Target, a putative arsenate reductase: MKRIAFLCIKNSCRSQIAEALCRHLGGDRFTCYSAGSEPGDNVDPTAVRLMQEIYGSDLSTHRPKKISDLPKIDIIVTMGCGIACPVIPGTQRIEWHIDDPVGKDYDAYWMTLIHIEDYIRTLLKE

Starting binder, a nanobody (VHH): ELQLVESGGGLVQAGGSLTVSCAASGRTSSILAMGWSRQAPGKERELVAGILRDGSTFYADTVKGRFTISRDNAKNTLYLQMNSLKPEDTAMYYCAAIVRYSRGRLELYWGQGTQVTVSG

In silico complex, binder last:
Amino acid sequence: MKRIAFLCIKNSCRSQIAEALCRHLGGDRFTCYSAGSEPGDNVDPTAVRLMQEIYGSDLSTHRPKKISDLPKIDIIVTMGCGIACPVIPGTQRIEWHIDDPVGKDYDAYWMTLIHIEDYIRTLLKE
Amino acid sequence: ELQLVESGGGLVQAGGSLTVSCAASGRTSSILAMGWSRQAPGKERELVAGILRDGSTFYADTVKGRFTISRDNAKNTLYLQMNSLKPEDTAMYYCAAIVRYSRGRLELYWGQGTQVTVSG
Repeated sequence: MKRIAFLCIKNSCRSQIAEALCRHLGGDRFTCYSAGSEPGDNVDPTAVRLMQEIYGSDLSTHRPKKISDLPKIDIIVTMGCGIACPVIPGTQRIEWHIDDPVGKDYDAYWMTLIHIEDYIRTLLKE
Repeated sequence: ELQLVESGGGLVQAGGSLTVSCAASGRTSSILAMGWSRQAPGKERELVAGILRDGSTFYADTVKGRFTISRDNAKNTLYLQMNSLKPEDTAMYYCAAIVRYSRGRLELYWGQGTQVTVSG
């Protein structure tokens, strides 16, 4: 089973949502991780609320973590960390273009969730 | 182009019930999620309920237990059943859809809205 890691800058919103959705939708195919290039203190409270309401996923127990905290990863998916997320030899790299919803209204978080879900479902189809 | 047309708004007494509906037409196969937002005068727009492609639903805290979102896939119609209405529910109610628009980009699309007014 391949190891996939979702990366953003803070590991507080987009990558946390992606990790949770990956486990929910594709946990029989991937072992799912997330990290940030400059991790924040906590998962974004609006992301926690949204994921609890829709999937019953309790992100409040998650903590943002550094990329260096990850085990060996087969596939890295980046979301807005650009050059801040290192190129790791021998690892497949995929970029998803997903705007950061932090500091915006609930519509932006909904859009982010659906965008990530669509990318994951596409990935699962190969 | 996707079109969203809301209907069923009107005047209702506090404590009453009303169903609003949204007929989707055009590029409906590109819809990934649908929902309802509302905007009261002088307030920010609020997403009150949504339904995902797998049928999962979510609700804003202000409407939980009173509103029910549902979708008739055969008719491409989204519904919002609103019970125990309060004057605070007075707003223009907009149908919303998140679509995969040309080249795989997602866009959030709104209808023109239907007015719900709760008196008393």

The site is a helical surface of the target, where the hydrophobic residues I54, W110, M111 and I114 lie alongside Y106, H115 and the acidic E53, D107 and D118. The starting binder meets it with all three CDR loops and several framework residues. Numbering runs sequentially along each chain and follows no antibody scheme. All structures and effects on binding are computed predictions, not measurements. Each candidate is built from the best design so far, called the baseline, and compared with it.

Candidate 1 changes F to H at position 58 in CDR2 and I to T at position 98 in CDR3. F58 rests on target I54 and W110, and I98 on target W110, M111 and I114. The variant is predicted to lose much of its affinity. No reliable binding arrangement emerges, plausibly because two polar side chains now face a hydrophobic patch, although their separate effects are unknown.

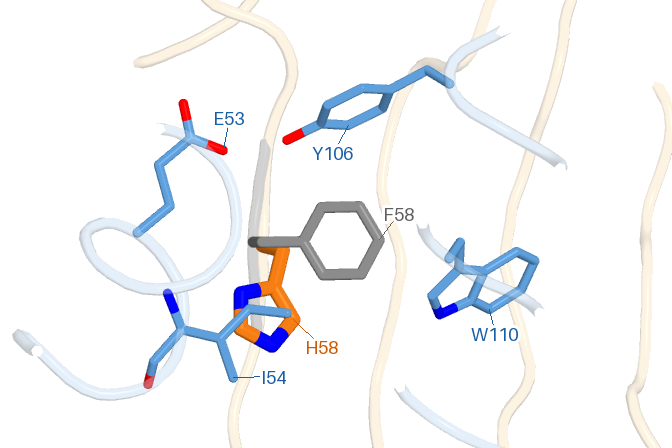
F to H at position 58, overlaid on the baseline pose, with the old side chain gray, the new one orange and target E53, I54, Y106 and W110 blue. Each close-up shows one of several predicted models, with close polar atoms joined by dashes; some don't hold up in repeat predictions, and the text doesn't count them.

Candidate 2 changes D to S at position 54 and Y to H at position 59, both in CDR2. The old residues only graze target R121 and E53, respectively. Carrying this pair, the binder is expected to bind more strongly, and it becomes the baseline. Neither new residue holds a persistent contact, while binder R103 gains one with target T122. The contacts do not clearly explain the improvement.

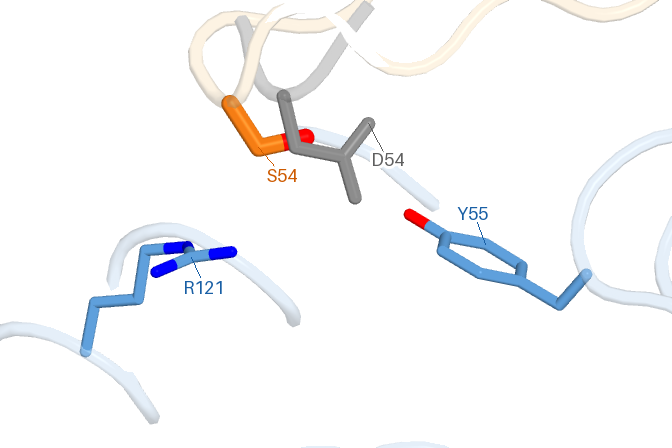
D to S at position 54, with target Y55 and R121.

Candidate 3 changes G to L at position 35 in CDR1 and R to Q at position 105 in CDR3. G35 lightly touches target W110, and R105 target H115. The prediction flags a large affinity loss. L35 presses against target W110, Q105 makes no lasting contact, and binder A96 and R103 lose their links to target W110 and E126. The leucine may crowd a space that the tryptophan needs.

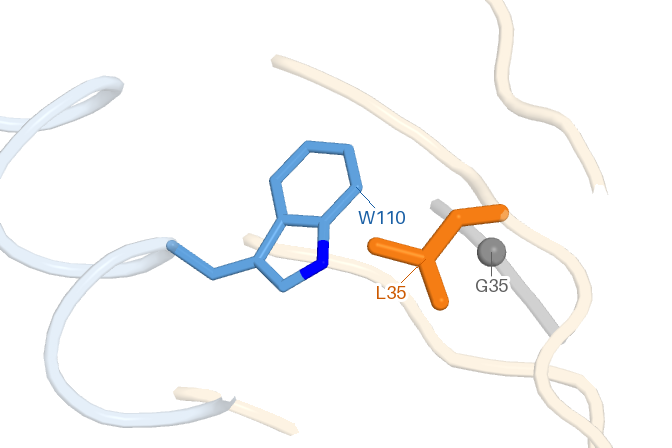
G to L at position 35, with target W110.

Candidate 4 changes L to F at position 106 and L to V at position 108, both in CDR3. L106 lies against target I114 and H115, and L108 against target D107 and M111. The predicted effect is that binding gets much weaker. F106 extends to target D118, but V108 falls out of contact, and binder G104 loses its backbone hydrogen bond to target H115. Despite new CDR2 contacts, enlarging one leucine while shortening the other probably spoils the fit of CDR3.

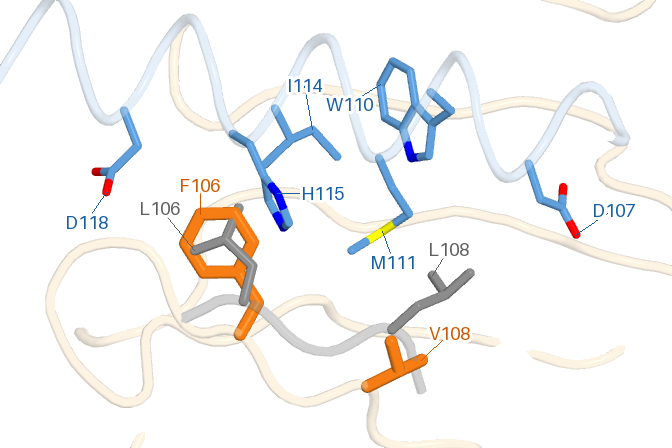
L to F at position 106 and L to V at position 108, with target D107, W110, M111, I114, H115 and D118.

Candidate 5 changes A to E at position 33 in CDR1 and L to Y at position 106. A33 touches target W110 and I114, and L106 target I114 and H115. In the model, the changes seem to hurt badly. Y106 adds a hydrogen bond to target D118, but E33 sits near the like-charged target E117, and binder L32 loses its hold on target I114 and D118. Repulsion and lost packing may outweigh the gains, which include a salt bridge from binder R53 to target E117.

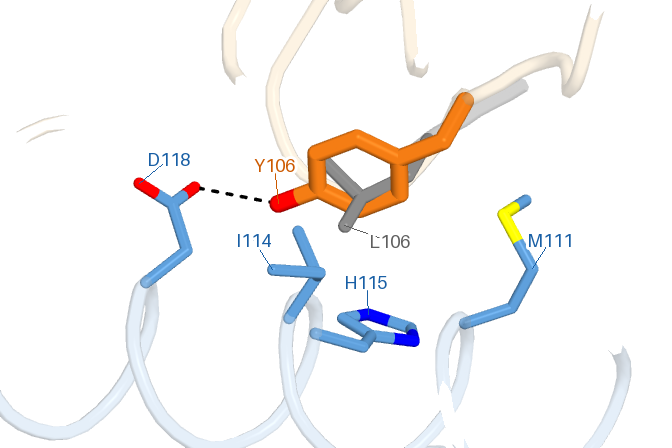
L to Y at position 106, with target M111, I114, H115 and D118.

Candidate 6 changes R to K at position 100 and R to H at position 103, both in CDR3. R100 forms a salt bridge with target D118, while R103 forms one with target E126 and touches T122. The variant is predicted to lose affinity. K100 preserves its bridge, whereas H103 has no stable partner. This points toward position 103, although neither change is tested alone.

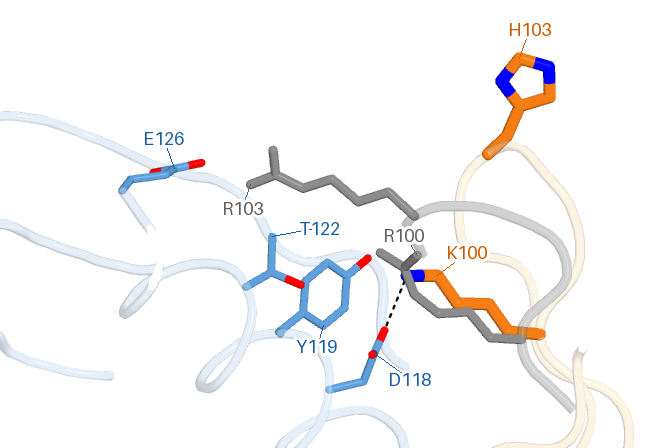
R to K at position 100 and R to H at position 103, with target D118, Y119, T122 and E126.

Candidate 7 changes L to H at position 32 in CDR1 and F to L at position 58. L32 contacts target I114 and D118, and F58 target I54. With both changes, the binder is expected to be far weaker than the baseline. It cannot be placed on the target with confidence. A polar ring at position 32 and a smaller side chain at 58 could each erode hydrophobic packing.

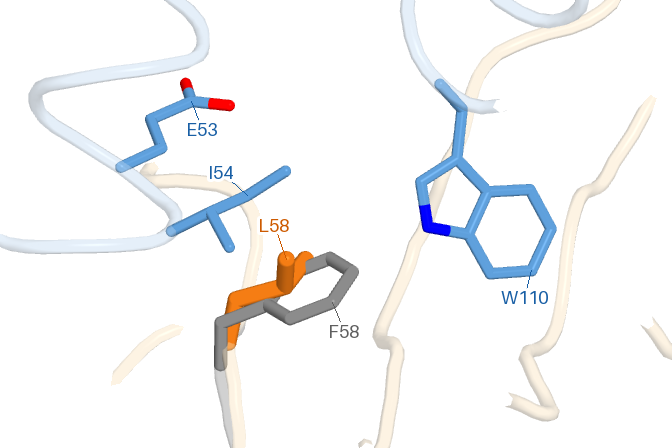
F to L at position 58, overlaid on the baseline pose, with target E53, I54 and W110.

Candidate 8 changes L to T at position 32 and I to G at position 98. Both old residues touch target I114, with L32 also reaching target D118 and I98 covering target W110 and M111. A large loss of predicted affinity is flagged. The modelled complex is too uncertain to assign contacts, but removing the isoleucine side chain and shortening the leucine presumably leaves the hydrophobic center poorly covered.

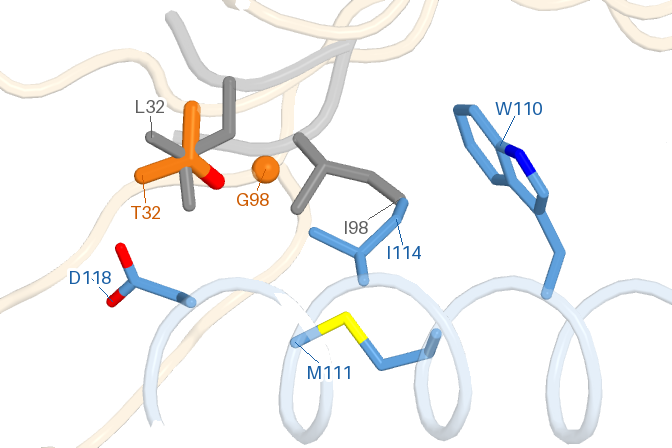
I to G at position 98 and L to T at position 32, with target W110, M111, I114 and D118.

Candidate 9 changes L to Y at position 52 in CDR2 and R to N at position 105. L52 sits against target I54 and Y55, while R105 brushes target H115. The expected effect is weaker binding. N105 stays marginal, and Y52 keeps target I54 but trades Y55 for I114 and E117. Binder A96 and L108 lose contact with target W110 and M111, respectively, suggesting that the larger ring shifts the central packing.

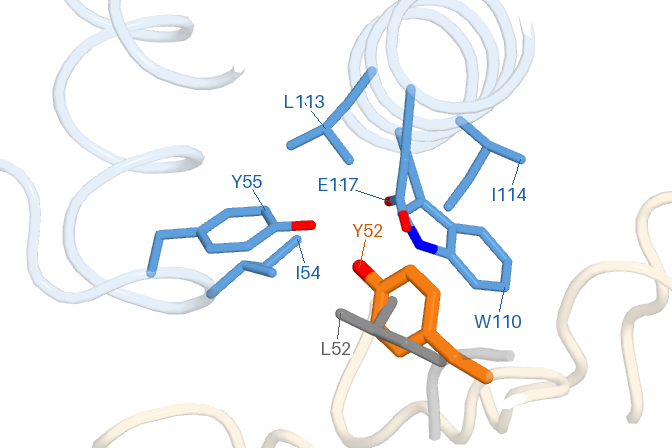
L to Y at position 52, with target I54, Y55, W110, L113, I114 and E117.

Candidate 10 changes F to P at position 58 and L to D at position 108. F58 leans on target I54, and L108 on target D107 and M111. The changes appear to hurt predicted binding severely, and no dependable complex results. Proline may distort the CDR2 backbone, while aspartate would bring a negative charge toward target D107.

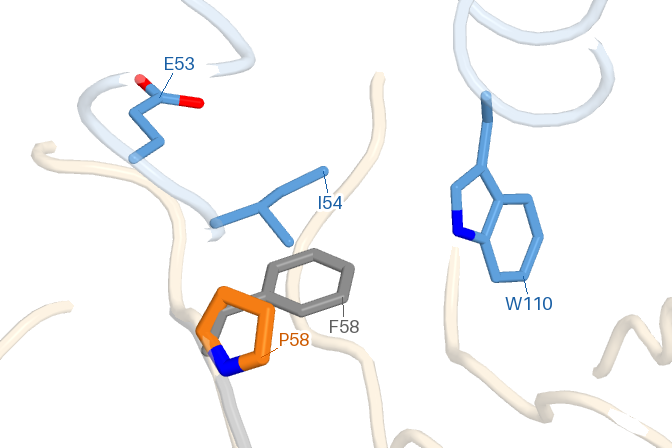
F to P at position 58, overlaid on the baseline pose, with target E53, I54 and W110.

Candidate 11 changes G to W at position 104 in CDR3 and L to F at position 108. G104 makes a backbone hydrogen bond to target H115, and L108 meets target D107 and M111. The variant is computed to lose affinity. W104 exchanges that bond for contacts with target H97 and Y119, and F108 adds target W110. However, binder A96, R100 and R103 each lose packing, so the two rings may gain their contacts at the expense of other residues.

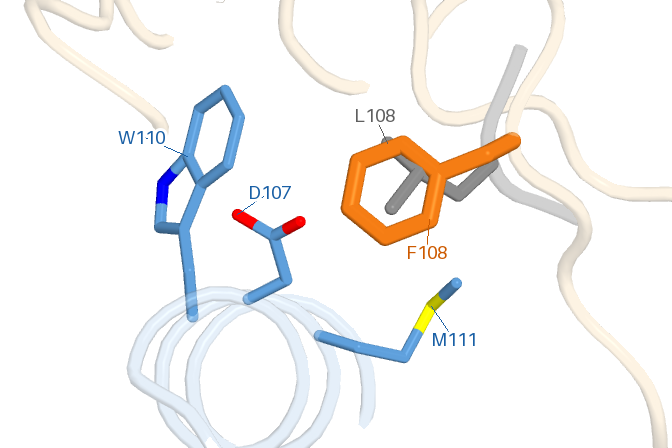
L to F at position 108, with target D107, W110 and M111.

Candidate 12 changes only G to D at position 104, the residue whose backbone bonds to target H115. Carrying this change, the binder is predicted to be stronger, and it becomes the baseline. D104 touches target H97 and hydrogen bonds to Y119. Binder R103 leaves target T122, takes over the backbone bond to H115 and settles against Y119. The gain belongs to this single change, probably because a short hydrogen bond acceptor suits the tyrosine hydroxyl and reseats the loop.

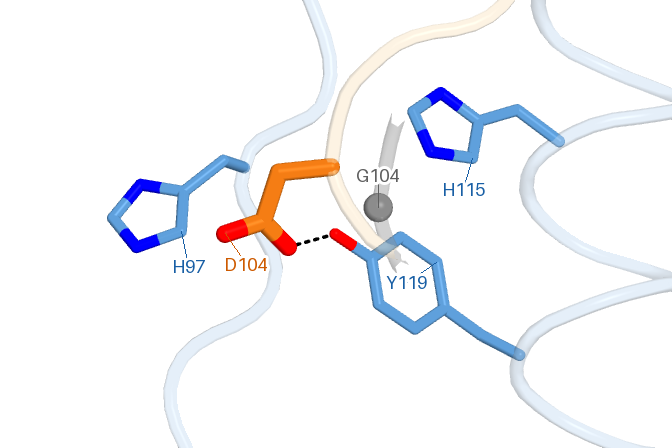
G to D at position 104, with target H97, H115 and Y119.

Candidate 13 changes L to N at position 32, where leucine lies across target I114 and D118. The computation flags a large drop in affinity. N32 hydrogen bonds to target D118 but no longer touches I114. An added polar bond appears to be a poor substitute for the nonpolar fit of leucine here.

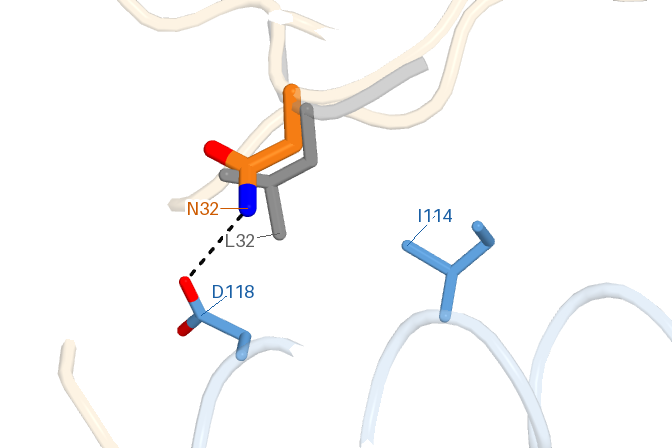
L to N at position 32, with target I114 and D118.

Candidate 14 changes S back to D at position 54 and R to I at position 103. S54 skims target R121, while R103 touches target Y119 and has a backbone bond to H115. The predicted effect is stronger binding, and both changes enter the baseline. D54 now forms a salt bridge with target R121. I103 keeps the backbone bond and fits against target D118, Y119 and T122. Either change could contribute, and since candidate 2 improves while removing D54, any benefit of that aspartate may depend on its surroundings.

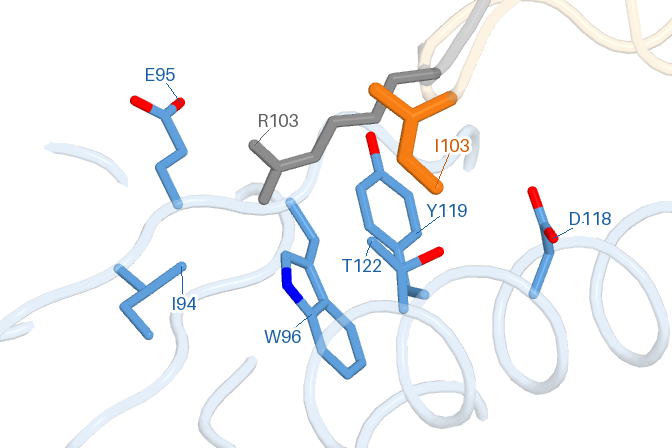
R to I at position 103, with target residues including D118, Y119 and T122.

Candidate 15 changes I back to R at position 103 and D back to G at position 104. I103 engages target H115, D118, Y119 and T122, and D104 hydrogen bonds to target Y119. With these reversions, the binder is expected to be weaker than the baseline. R103 touches only target T122, and the backbone bond to target H115 returns to G104. Neither residue now holds target Y119, which supports a role for that tyrosine in anchoring the loop.

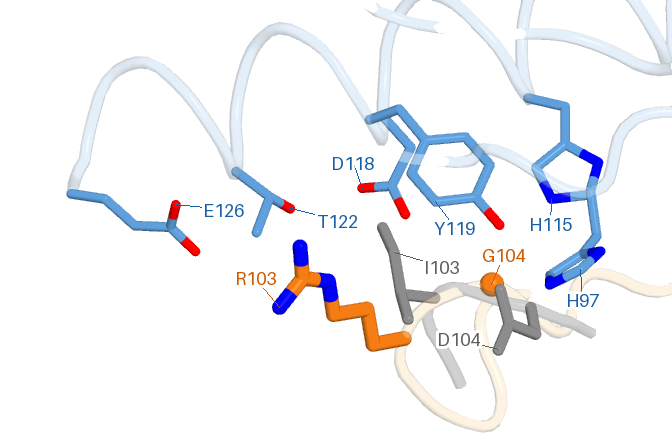
I to R at position 103 and D to G at position 104, with target H97, H115, D118, Y119, T122 and E126.

Candidate 16 changes L to Y at position 32, again replacing the leucine beside target I114 and D118. The change seems to hurt modelled binding greatly. Y32 keeps both contacts, but binder A33 parts from target I114, and binder R53 from target R121. The ring may be too bulky. Together with the asparagine result, this suggests that the position needs the size of leucine as well as its hydrophobicity.

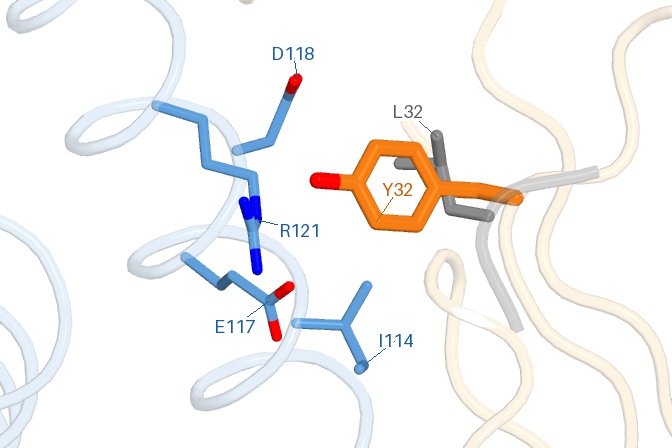
L to Y at position 32, with target I114, E117, D118 and R121.

Candidate 17 changes I to P at position 103. Isoleucine rests against target D118, Y119 and T122 and has a backbone bond to H115. The variant is predicted to keep about the same affinity, so the baseline retains isoleucine. P103 gives up the packing but makes backbone hydrogen bonds to both target H115 and Y119, which may compensate.

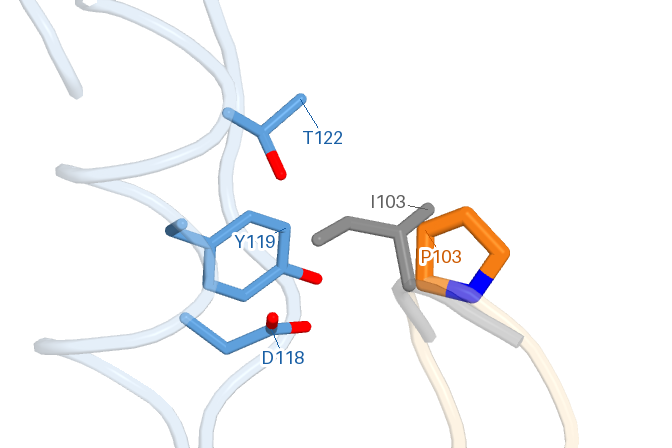
I to P at position 103, with target D118, Y119 and T122.

Candidate 18 changes R to H at position 100, where arginine lies along target D118 and forms a salt bridge with it. The prediction flags an affinity loss. H100 makes only a hydrogen bond to that aspartate. Being shorter and mostly uncharged, histidine is probably a poorer partner for it.

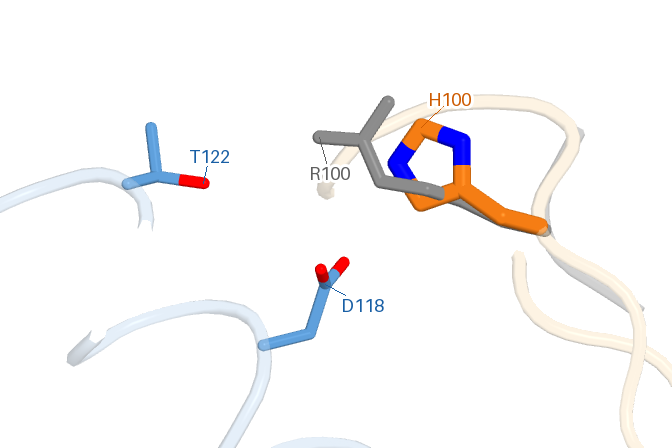
R to H at position 100, with target D118 and T122.

The best design overall is candidate 14: ELQLVESGGGLVQAGGSLTVSCAASGRTSSILAMGWSRQAPGKERELVAGILRDGSTFHADTVKGRFTISRDNAKNTLYLQMNSLKPEDTAMYYCAAIVRYSIDRLELYWGQGTQVTVSG

It differs from the start by Y to H at position 59, R to I at position 103 and G to D at position 104, with position 54 restored to aspartate. Its predicted binding is far better than that of the starting nanobody, and its interface is modelled with confidence.

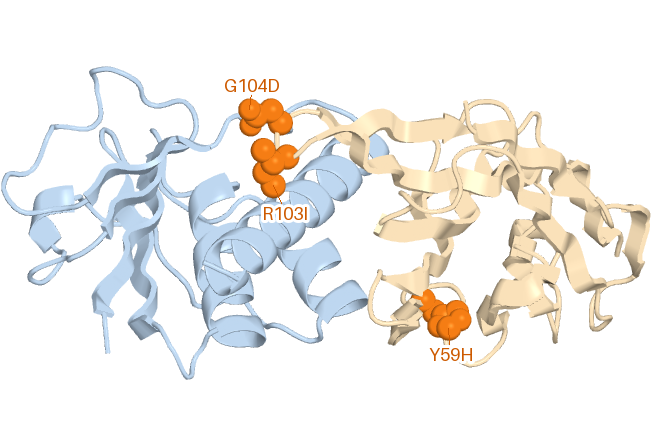
The final complex, with the target pale blue, the binder pale orange and the side chains that differ from the start as orange spheres.

For this target, the predictions favor a closely fitted hydrophobic center. Binder L32, I98, L106 and L108, with the small A33 and A96, cover target W110, M111 and I114, while binder L52 and F58 cover target I54. The evidence is most direct for leucine at position 32, since the other substitutions in this center come in pairs.

Around that center, the predictions favor a positive side chain at binder position 100 for target D118 and aspartate at 104 for target Y119. Isoleucine and proline serve about equally at 103, each keeping a backbone bond to target H115. Aspartate at 54 can pair with target R121, although neither its contribution nor that of binder H59 is isolated. The predictions disfavor polar or shortened replacements for the central hydrophobic residues, added bulk at binder positions 32, 35, 52, 106 and 108, and acidic side chains facing target D107 or E117.